# Minibinder contacts with an LprI-like domain

This site mixes nonpolar side chains, a charged group and loops with exposed backbone, so a binder has to cover greasy surface while satisfying the polar atoms beside it. The target is the lysozyme inhibitor LprI-like N-terminal domain-containing protein from Erwiniaceae, and the binder is a 79-residue minibinder. All structures and effects described here come from computational prediction of the interface, not from measurement.

Target sequence: MKLTALVLLSLTFPMIGLAAEPGEEIDQQLQACKLHANSTADNAQCYSSAIQQWDDELNKQYQLLLNAQPQSVRQKIIAAQRSWLHYRDSYNAAISAYYQQQQGTVWPLVAAESKLKVIRDKAIDLYKLRVSTDLAAEQE

Starting binder sequence: MRSRLSKSGLNFLRYLVAVVEDPEDRRIARRLRDKYRRALEAGDPSLITEEDKEKLKVILAKRYGNNFEVDADVLGIEQ

Folding the sequences together gives this model.
Amino acid sequence: MKLTALVLLSLTFPMIGLAAEPGEEIDQQLQACKLHANSTADNAQCYSSAIQQWDDELNKQYQLLLNAQPQSVRQKIIAAQRSWLHYRDSYNAAISAYYQQQQGTVWPLVAAESKLKVIRDKAIDLYKLRVSTDLAAEQE
Amino acid sequence: MRSRLSKSGLNFLRYLVAVVEDPEDRRIARRLRDKYRRALEAGDPSLITEEDKEKLKVILAKRYGNNFEVDADVLGIEQ
Repeated sequence: MKLTALVLLSLTFPMIGLAAEPGEEIDQQLQACKLHANSTADNAQCYSSAIQQWDDELNKQYQLLLNAQPQSVRQKIIAAQRSWLHYRDSYNAAISAYYQQQQGTVWPLVAAESKLKVIRDKAIDLYKLRVSTDLAAEQE
Repeated sequence: MRSRLSKSGLNFLRYLVAVVEDPEDRRIARRLRDKYRRALEAGDPSLITEEDKEKLKVILAKRYGNNFEVDADVLGIEQ
């Protein structure tokens, strides 16, 4: 029986831990910003900054994914991303309309929290799609 | 001092229950939502105790910092 192969496998797996998901620093910065916020305007600025940073991260992950693909796959990813951008714009409008039914100054912040999640989740999804077949990408 | 409870205030506590990730904070938020609903239905803001207000302030501070506009303007709860 090949006892030596089992020992080698156990040694390699514990040392290769899970890489941090992209944009963990963006989430940490958002949390720090909110903890020091003293007004609704301060909170709104925190979310606006985080949404922009996640948009930059989304574009980064999209380009990394796209550049690694042959032409036929690249064209399908481009088409899917265009559809998702349309979805995002429509869903952001629905989120705003939905929460505008409420009275109070917090509800634009609730809308911003929801819109942030939409773009953050997509950036992470594109990362996961790219690294699902490429272990070296998780070491970035 | 505004002591006016509102449906929008109740809906905000419902939102907190949906989005707060810490299990203990979520349990507290659920209890506060239920107490707020009863206080709103009864027209009796005194059903929200000082202990309730302090627990809520801790949860809100984690999410919005020292933004007292959230607790005073939306929830109708002072201090």

Initially, binder helix 1 lies against target Gln102, Trp107 and Val110, and the end of helix 3 meets target Glu113. A long binder loop then runs past the target loops around Ser39 and Gly104. Each round mutates the parent sequence, meaning the best binder so far, and is compared with it.

## The end of helix 3 and the adjoining loop

In round 1, Y64F is predicted to be deleterious. Binder Tyr64, at the end of helix 3, packs against target Asn43, Val106, Leu109 and Glu113 and hydrogen-bonds to Glu113. Phenylalanine keeps the backbone bond to target Asn43 and lies against Tyr47, Val106 and Leu109, but loses Glu113. The missing hydroxyl is a plausible cause, and the parent sequence stays.

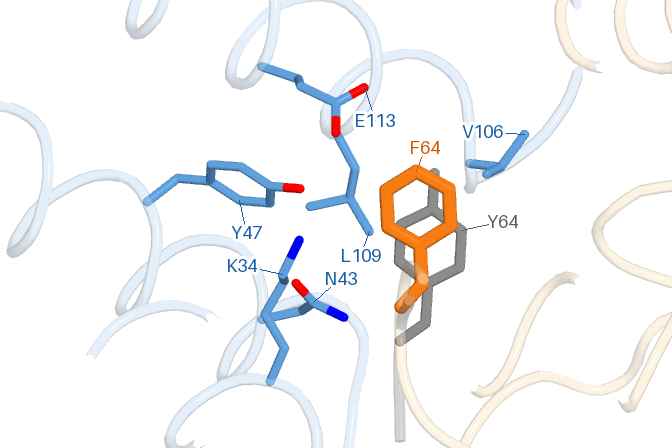
Y64F near target Asn43, Tyr47, Leu109 and Glu113, with the old side chain gray, the new one orange and target residues blue. The close-ups each come from a single predicted structure, whose polar contacts are dashed; some don't hold up in repeat predictions, and the text doesn't count them.

Round 2 introduces N66P in the loop, and computed binding goes up. Binder Asn66 makes a backbone hydrogen bond with target Ala37, whereas proline, which has no amide hydrogen, rests on target Leu35. Binder Asn67 gains bonds to the backbone of target Leu35 and to Asn38, and binder Phe68 settles on target Ser39. Proline's ring probably holds the loop in a shape that suits this surface. N66P enters the parent sequence.

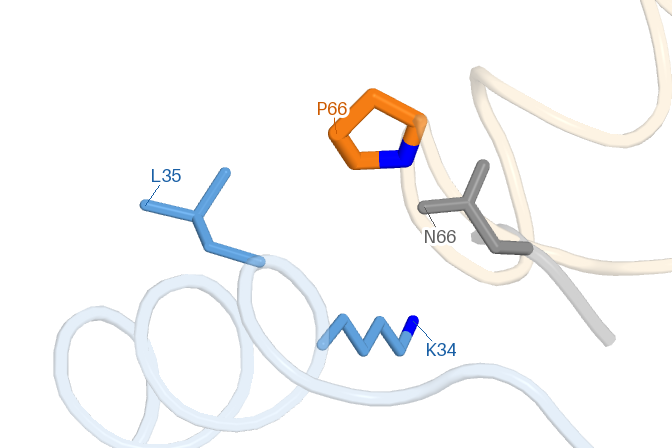
N66P beside target Lys34 and Leu35, with the old binder laid onto the new pose.

F68Y, in round 3, is expected to hurt badly. Binder Phe68 packs against target Ser39 and Thr40, while tyrosine trades Ser39 for target Leu109. The loop also loses backbone bonds to target Asn38 and Thr105, suggesting that it must rearrange to fit the added hydroxyl. Phe68 is retained.

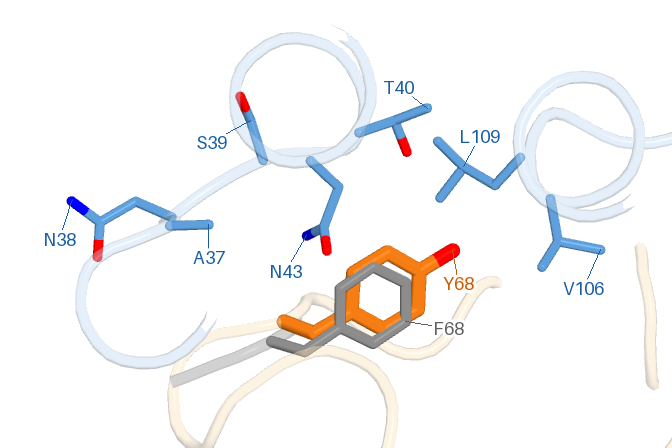
F68Y among target Ser39, Thr40, Asn43 and Leu109.

## Both helices and the far end of the loop

Round 4 pairs Y15H with V74E and underperforms severely in silico. In helix 1, histidine keeps Tyr15's packing on target Val110 but not its hydrogen bond to Glu113. In the loop, glutamate gives up Val74's contact with target Thr40, although it hydrogen-bonds to Thr105 and the backbone of Val106. A charge beside nonpolar Val106 may be costly, but the two effects cannot be separated. Neither mutation is kept.

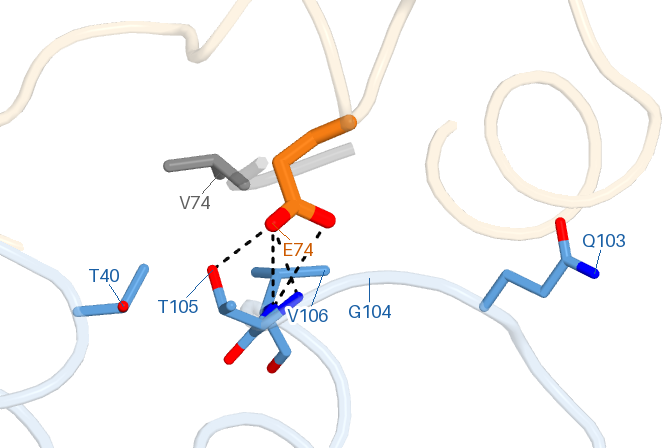
V74E beside target Thr40, Gly104, Thr105 and Val106.

With R63N and E69D in round 5, computed binding goes down sharply. Asparagine preserves the backbone bond from binder position 63 to target Lys34, but cannot replace arginine's salt bridge with target Glu113. Asp69 loses the backbone bond that binder Glu69 makes with target Asn38. Either loss could matter, and the pair is dropped.

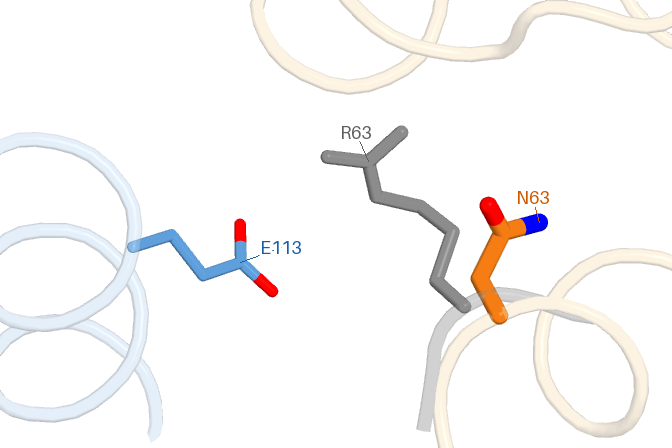
R63N near target Glu113.

The round 6 mutation, G76Y, is predicted to be very harmful. Binder Gly76 only grazes target Gln103 and Gly104, whereas tyrosine hydrogen-bonds to the backbone of both and packs on Gly104. Earlier in the loop, however, backbone bonds to target Asn38 and Thr105 disappear. The bulky ring seems to gain local contacts by displacing the rest of the loop, and glycine stays.

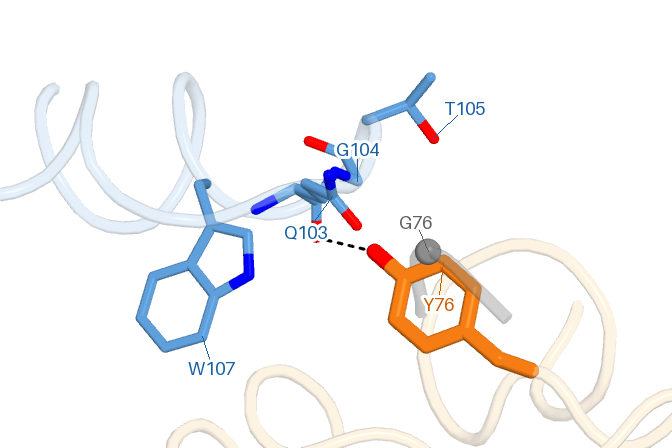
G76Y near target Gln103, Gly104 and Thr105, with the old binder laid onto the new pose.

Round 7 combines R63P and E69V, which are predicted to be strongly deleterious. The variant has no reliable pose, so its contacts cannot be interpreted. Proline removes the charge that pairs with target Glu113 and may distort helix 3, while valine could alter the loop where it meets target Asn38. Both are discarded.

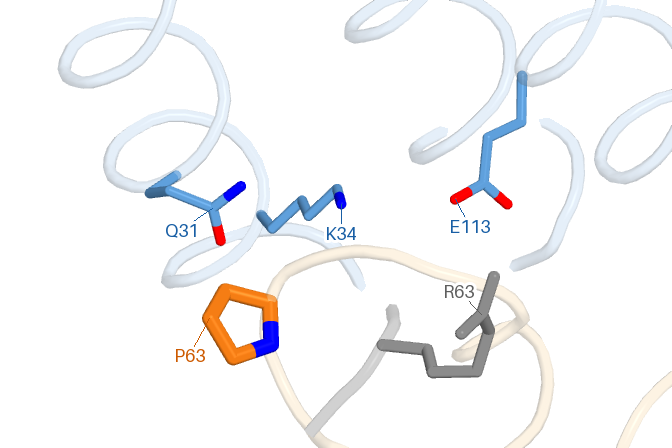
R63P near target Gln31, Lys34 and Glu113, with the variant laid onto the earlier design's pose.

Y64R, in round 8, is expected to hurt greatly, and again the binder cannot be placed with confidence. In the current parent sequence, Tyr64 packs against target Asn43, Tyr47, Val106 and Leu109. A flexible, charged side chain is probably a poor substitute in this largely nonpolar patch, even with target Glu113 nearby. Tyrosine remains.

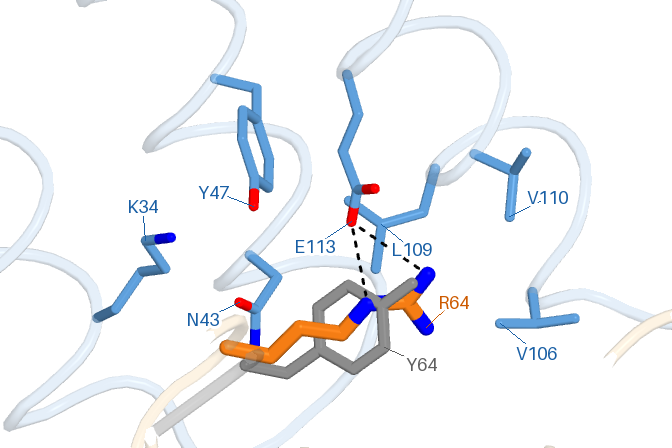
Y64R among target Asn43, Tyr47, Val106, Leu109 and Glu113.

In round 9, L75N underperforms in silico and is set aside. Binder Leu75 only brushes target Gln103 and Gly104, and asparagine makes no lasting contact. Binder Ser8 switches its hydrogen bond from target Gln102 to Trp107, and binder Asn67 loses its bond to target Asn38. The direct contacts do not explain the result, so the effect may be indirect.

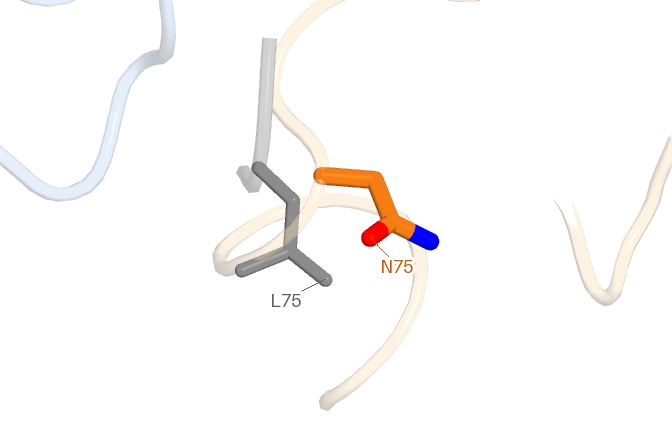
L75N, with no target residue close enough to be drawn.

## The start of the loop and helix 1

Computed binding goes down steeply in round 10, with P66E and F68H. Glutamate exchanges proline's packing on target Leu35 for a backbone bond with Ala37, and histidine loses phenylalanine's hold on target Ser39 and Thr40. The pose shifts, and binder Asn67 releases target Leu35 and Asn38. Lost rigidity and lost packing could both contribute, and neither mutation is adopted.

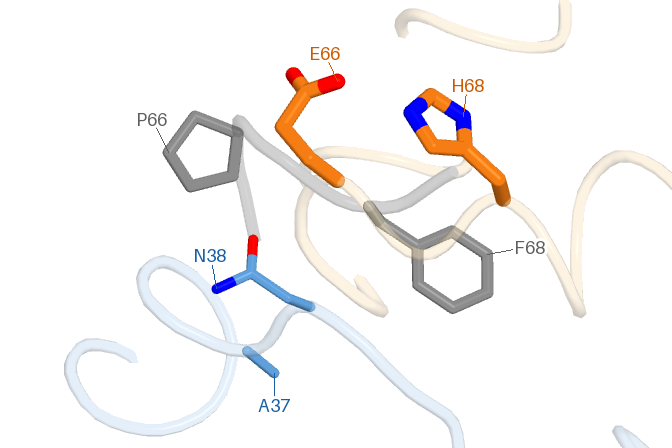
P66E and F68H near target Ala37 and Asn38, with the old binder laid onto the new pose.

Round 11 changes position 66 alone, and P66G is predicted to be harmful. Like asparagine and glutamate, glycine bonds to the backbone of target Ala37 instead of packing on Leu35. The pose shifts, and binder Asn67 returns to its starting partners, target Ser39 and Thr40. This supports the inference that proline sets the loop's arrangement, and Pro66 stays.

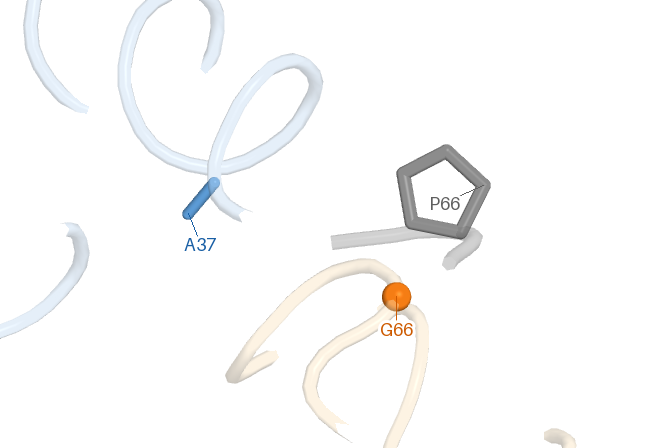
P66G beside target Ala37, with the old binder laid onto the new pose.

Y15R and G76A, together in round 12, are expected to hurt. Arginine still packs on target Val110, turns tyrosine's hydrogen bond with Glu113 into a salt bridge, and adds hydrogen bonds to target Tyr99 and Ser114. Alanine loses glycine's light touch on target Gln103 and Gly104, while binder Phe68 leaves target Ser39. The richer contacts in helix 1 do not rescue the pair, though either mutation may be responsible. The parent sequence is unchanged.

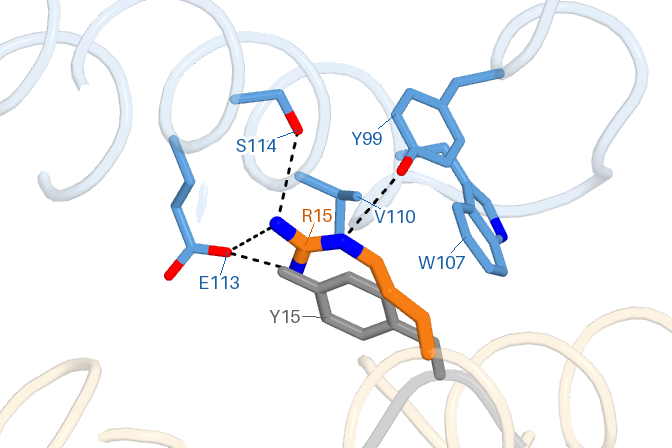
Y15R among target Tyr99, Val110, Glu113 and Ser114.

In round 13, N67E is predicted to be neutral. Glutamate gives up asparagine's hydrogen bonds with target Leu35 and Asn38 and only skims that loop, while binder Glu69 gains packing on Asn38. Those bonds thus appear dispensable, or the new packing offsets them. Asn67 is kept.

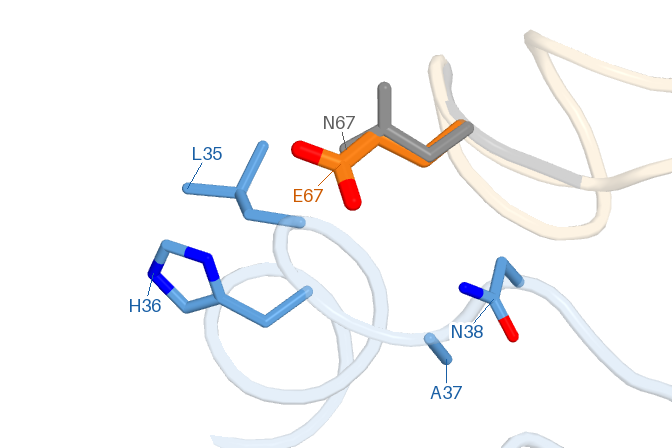
N67E alongside target Leu35, His36, Ala37 and Asn38.

## Side chains across the helices and loop

Round 14 pairs R63K with V74F and outperforms the parent sequence in silico. Lysine keeps arginine's salt bridge with target Glu113 and its backbone bond to Lys34. Phenylalanine, like valine, packs on target Thr40 and Val106 and makes backbone bonds with Thr105 and Val106. Binder Asp71 newly engages target Thr105, and binder Ser8 moves from target Gln102 to Trp107. The larger ring may fill the space better, but neither mutation is tested alone. Both join the parent sequence.

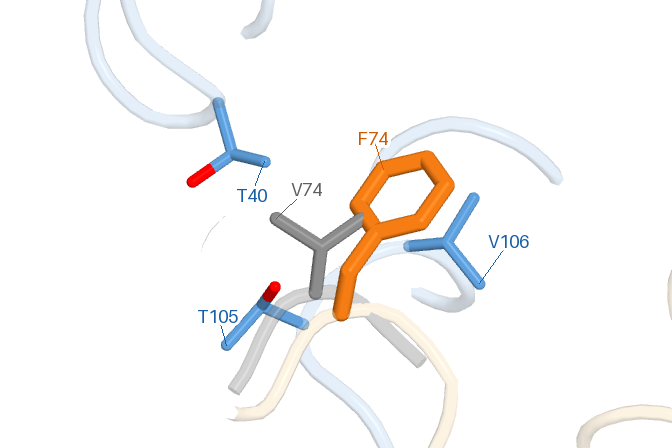
V74F against target Thr40, Thr105 and Val106.

N67G with F68I, in round 15, is predicted to be deleterious. Glycine loses asparagine's bond to the backbone of target Leu35, and isoleucine makes only glancing contact with target Ser39 and Thr40, where phenylalanine packs. Hydrogen bonds from binder Glu69 to target Asn38 and from binder Asp71 to target Thr105 also vanish. The loop appears to sit more loosely, and the pair is dropped.

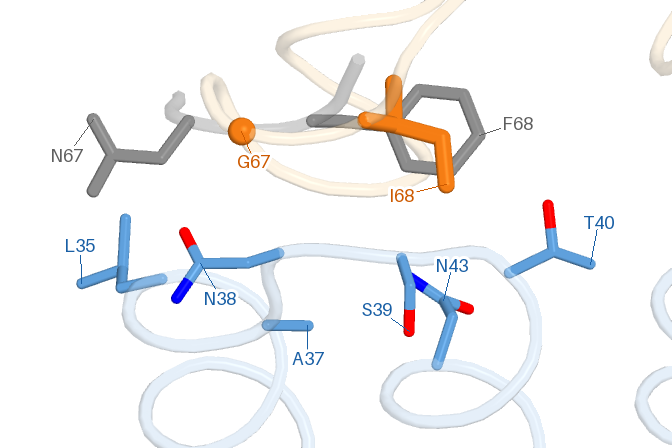
N67G and F68I near target Leu35, Asn38, Ser39 and Thr40.

Round 16 isolates N67G, and computed binding goes down again, so the previous loss need not come from isoleucine. The bond to target Leu35 is lost, along with binder Asp71's packing on target Thr105. Since glutamate lacks the same bond at no apparent cost in the earlier parent sequence, glycine's flexibility is the likelier cause. Asn67 stays.

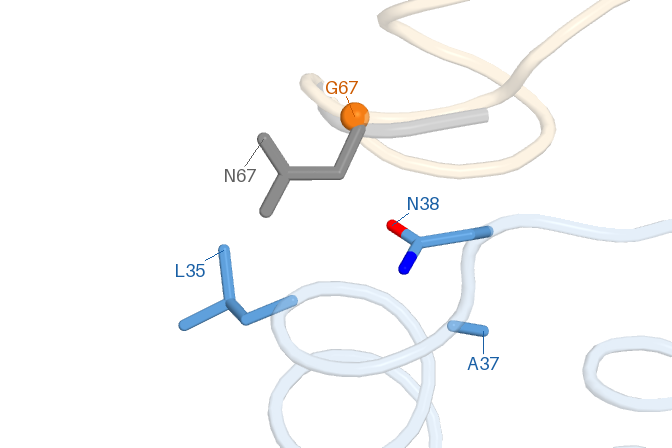
N67G beside target Leu35, Ala37 and Asn38.

In round 17, K63R and Y64V are expected to hurt substantially. Arginine keeps lysine's contacts, including the salt bridge with target Glu113. Valine retains the backbone bond to target Asn43 but none of tyrosine's packing on Asn43, Tyr47 and Leu109. That lost packing is the more probable cause, although the mutations are not separated, and neither is retained.

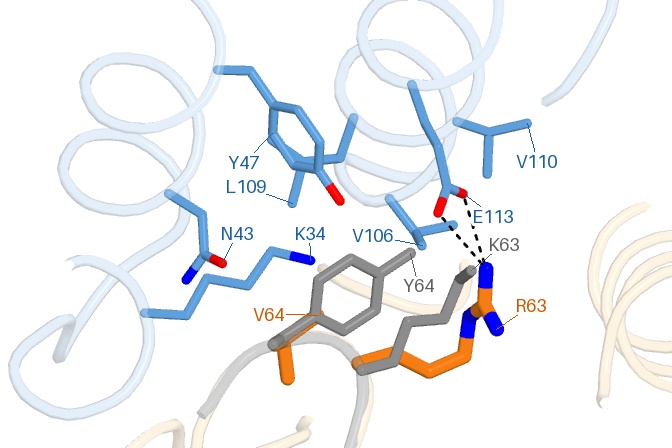
K63R and Y64V near target Asn43, Tyr47, Leu109 and Glu113.

Y15N and F74D, in round 18, are predicted to be highly deleterious. Asparagine hydrogen-bonds to target Tyr99 but loses tyrosine's contacts with Val110 and Glu113. Aspartate bonds to target Thr105 and the Val106 backbone, yet leaves Thr40. As in round 4, a smaller residue at 15 accompanies an acid at 74, so their shares remain unresolved. The parent sequence stands.

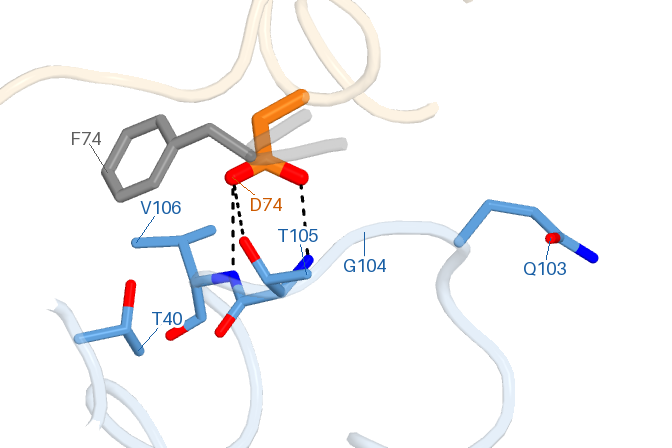
F74D beside target Thr40, Gly104, Thr105 and Val106.

## The whole interface

The best design carries R63K, N66P and V74F. It far outperforms the starting binder in silico, and its interface is predicted with confidence.

Final binder sequence: MRSRLSKSGLNFLRYLVAVVEDPEDRRIARRLRDKYRRALEAGDPSLITEEDKEKLKVILAKKYGPNFEVDADFLGIEQ

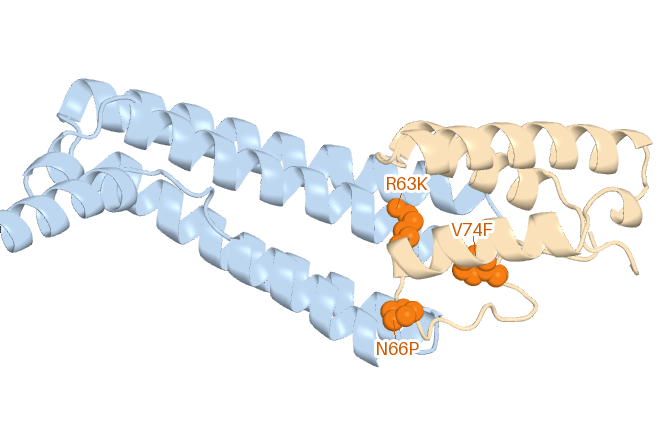
The final complex, with the target pale blue, the binder pale orange and the side chains that differ from the start as orange spheres.

The predictions favor aromatic side chains over the target's nonpolar surface, with polar partners for target Glu113. Binder Tyr64 fits against target Asn43, Tyr47 and Leu109, and every variant replacing it does worse. Binder Tyr15 spans target Val110 and Glu113, while lysine or arginine at binder position 63 supplies the salt bridge, though both positions are changed only in pairs. Binder Ser8, Asn11 and Phe12 cover the region around target Trp107 but are never varied.

In the binder loop, the predictions favor proline at 66 against target Leu35, phenylalanine at 68 against target Ser39 and Thr40, and a nonpolar residue at 74 against target Thr40 and Val106. Position 67 accepts asparagine or glutamate, and 75 and 76 are best left as leucine and glycine. The predictions disfavor glycine at 66 or 67, tyrosine at 68 or 76 and, less certainly, an acid at 74. New local hydrogen bonds appear to be a poor trade when they cost the loop its backbone pairing with target Asn38 and Thr105.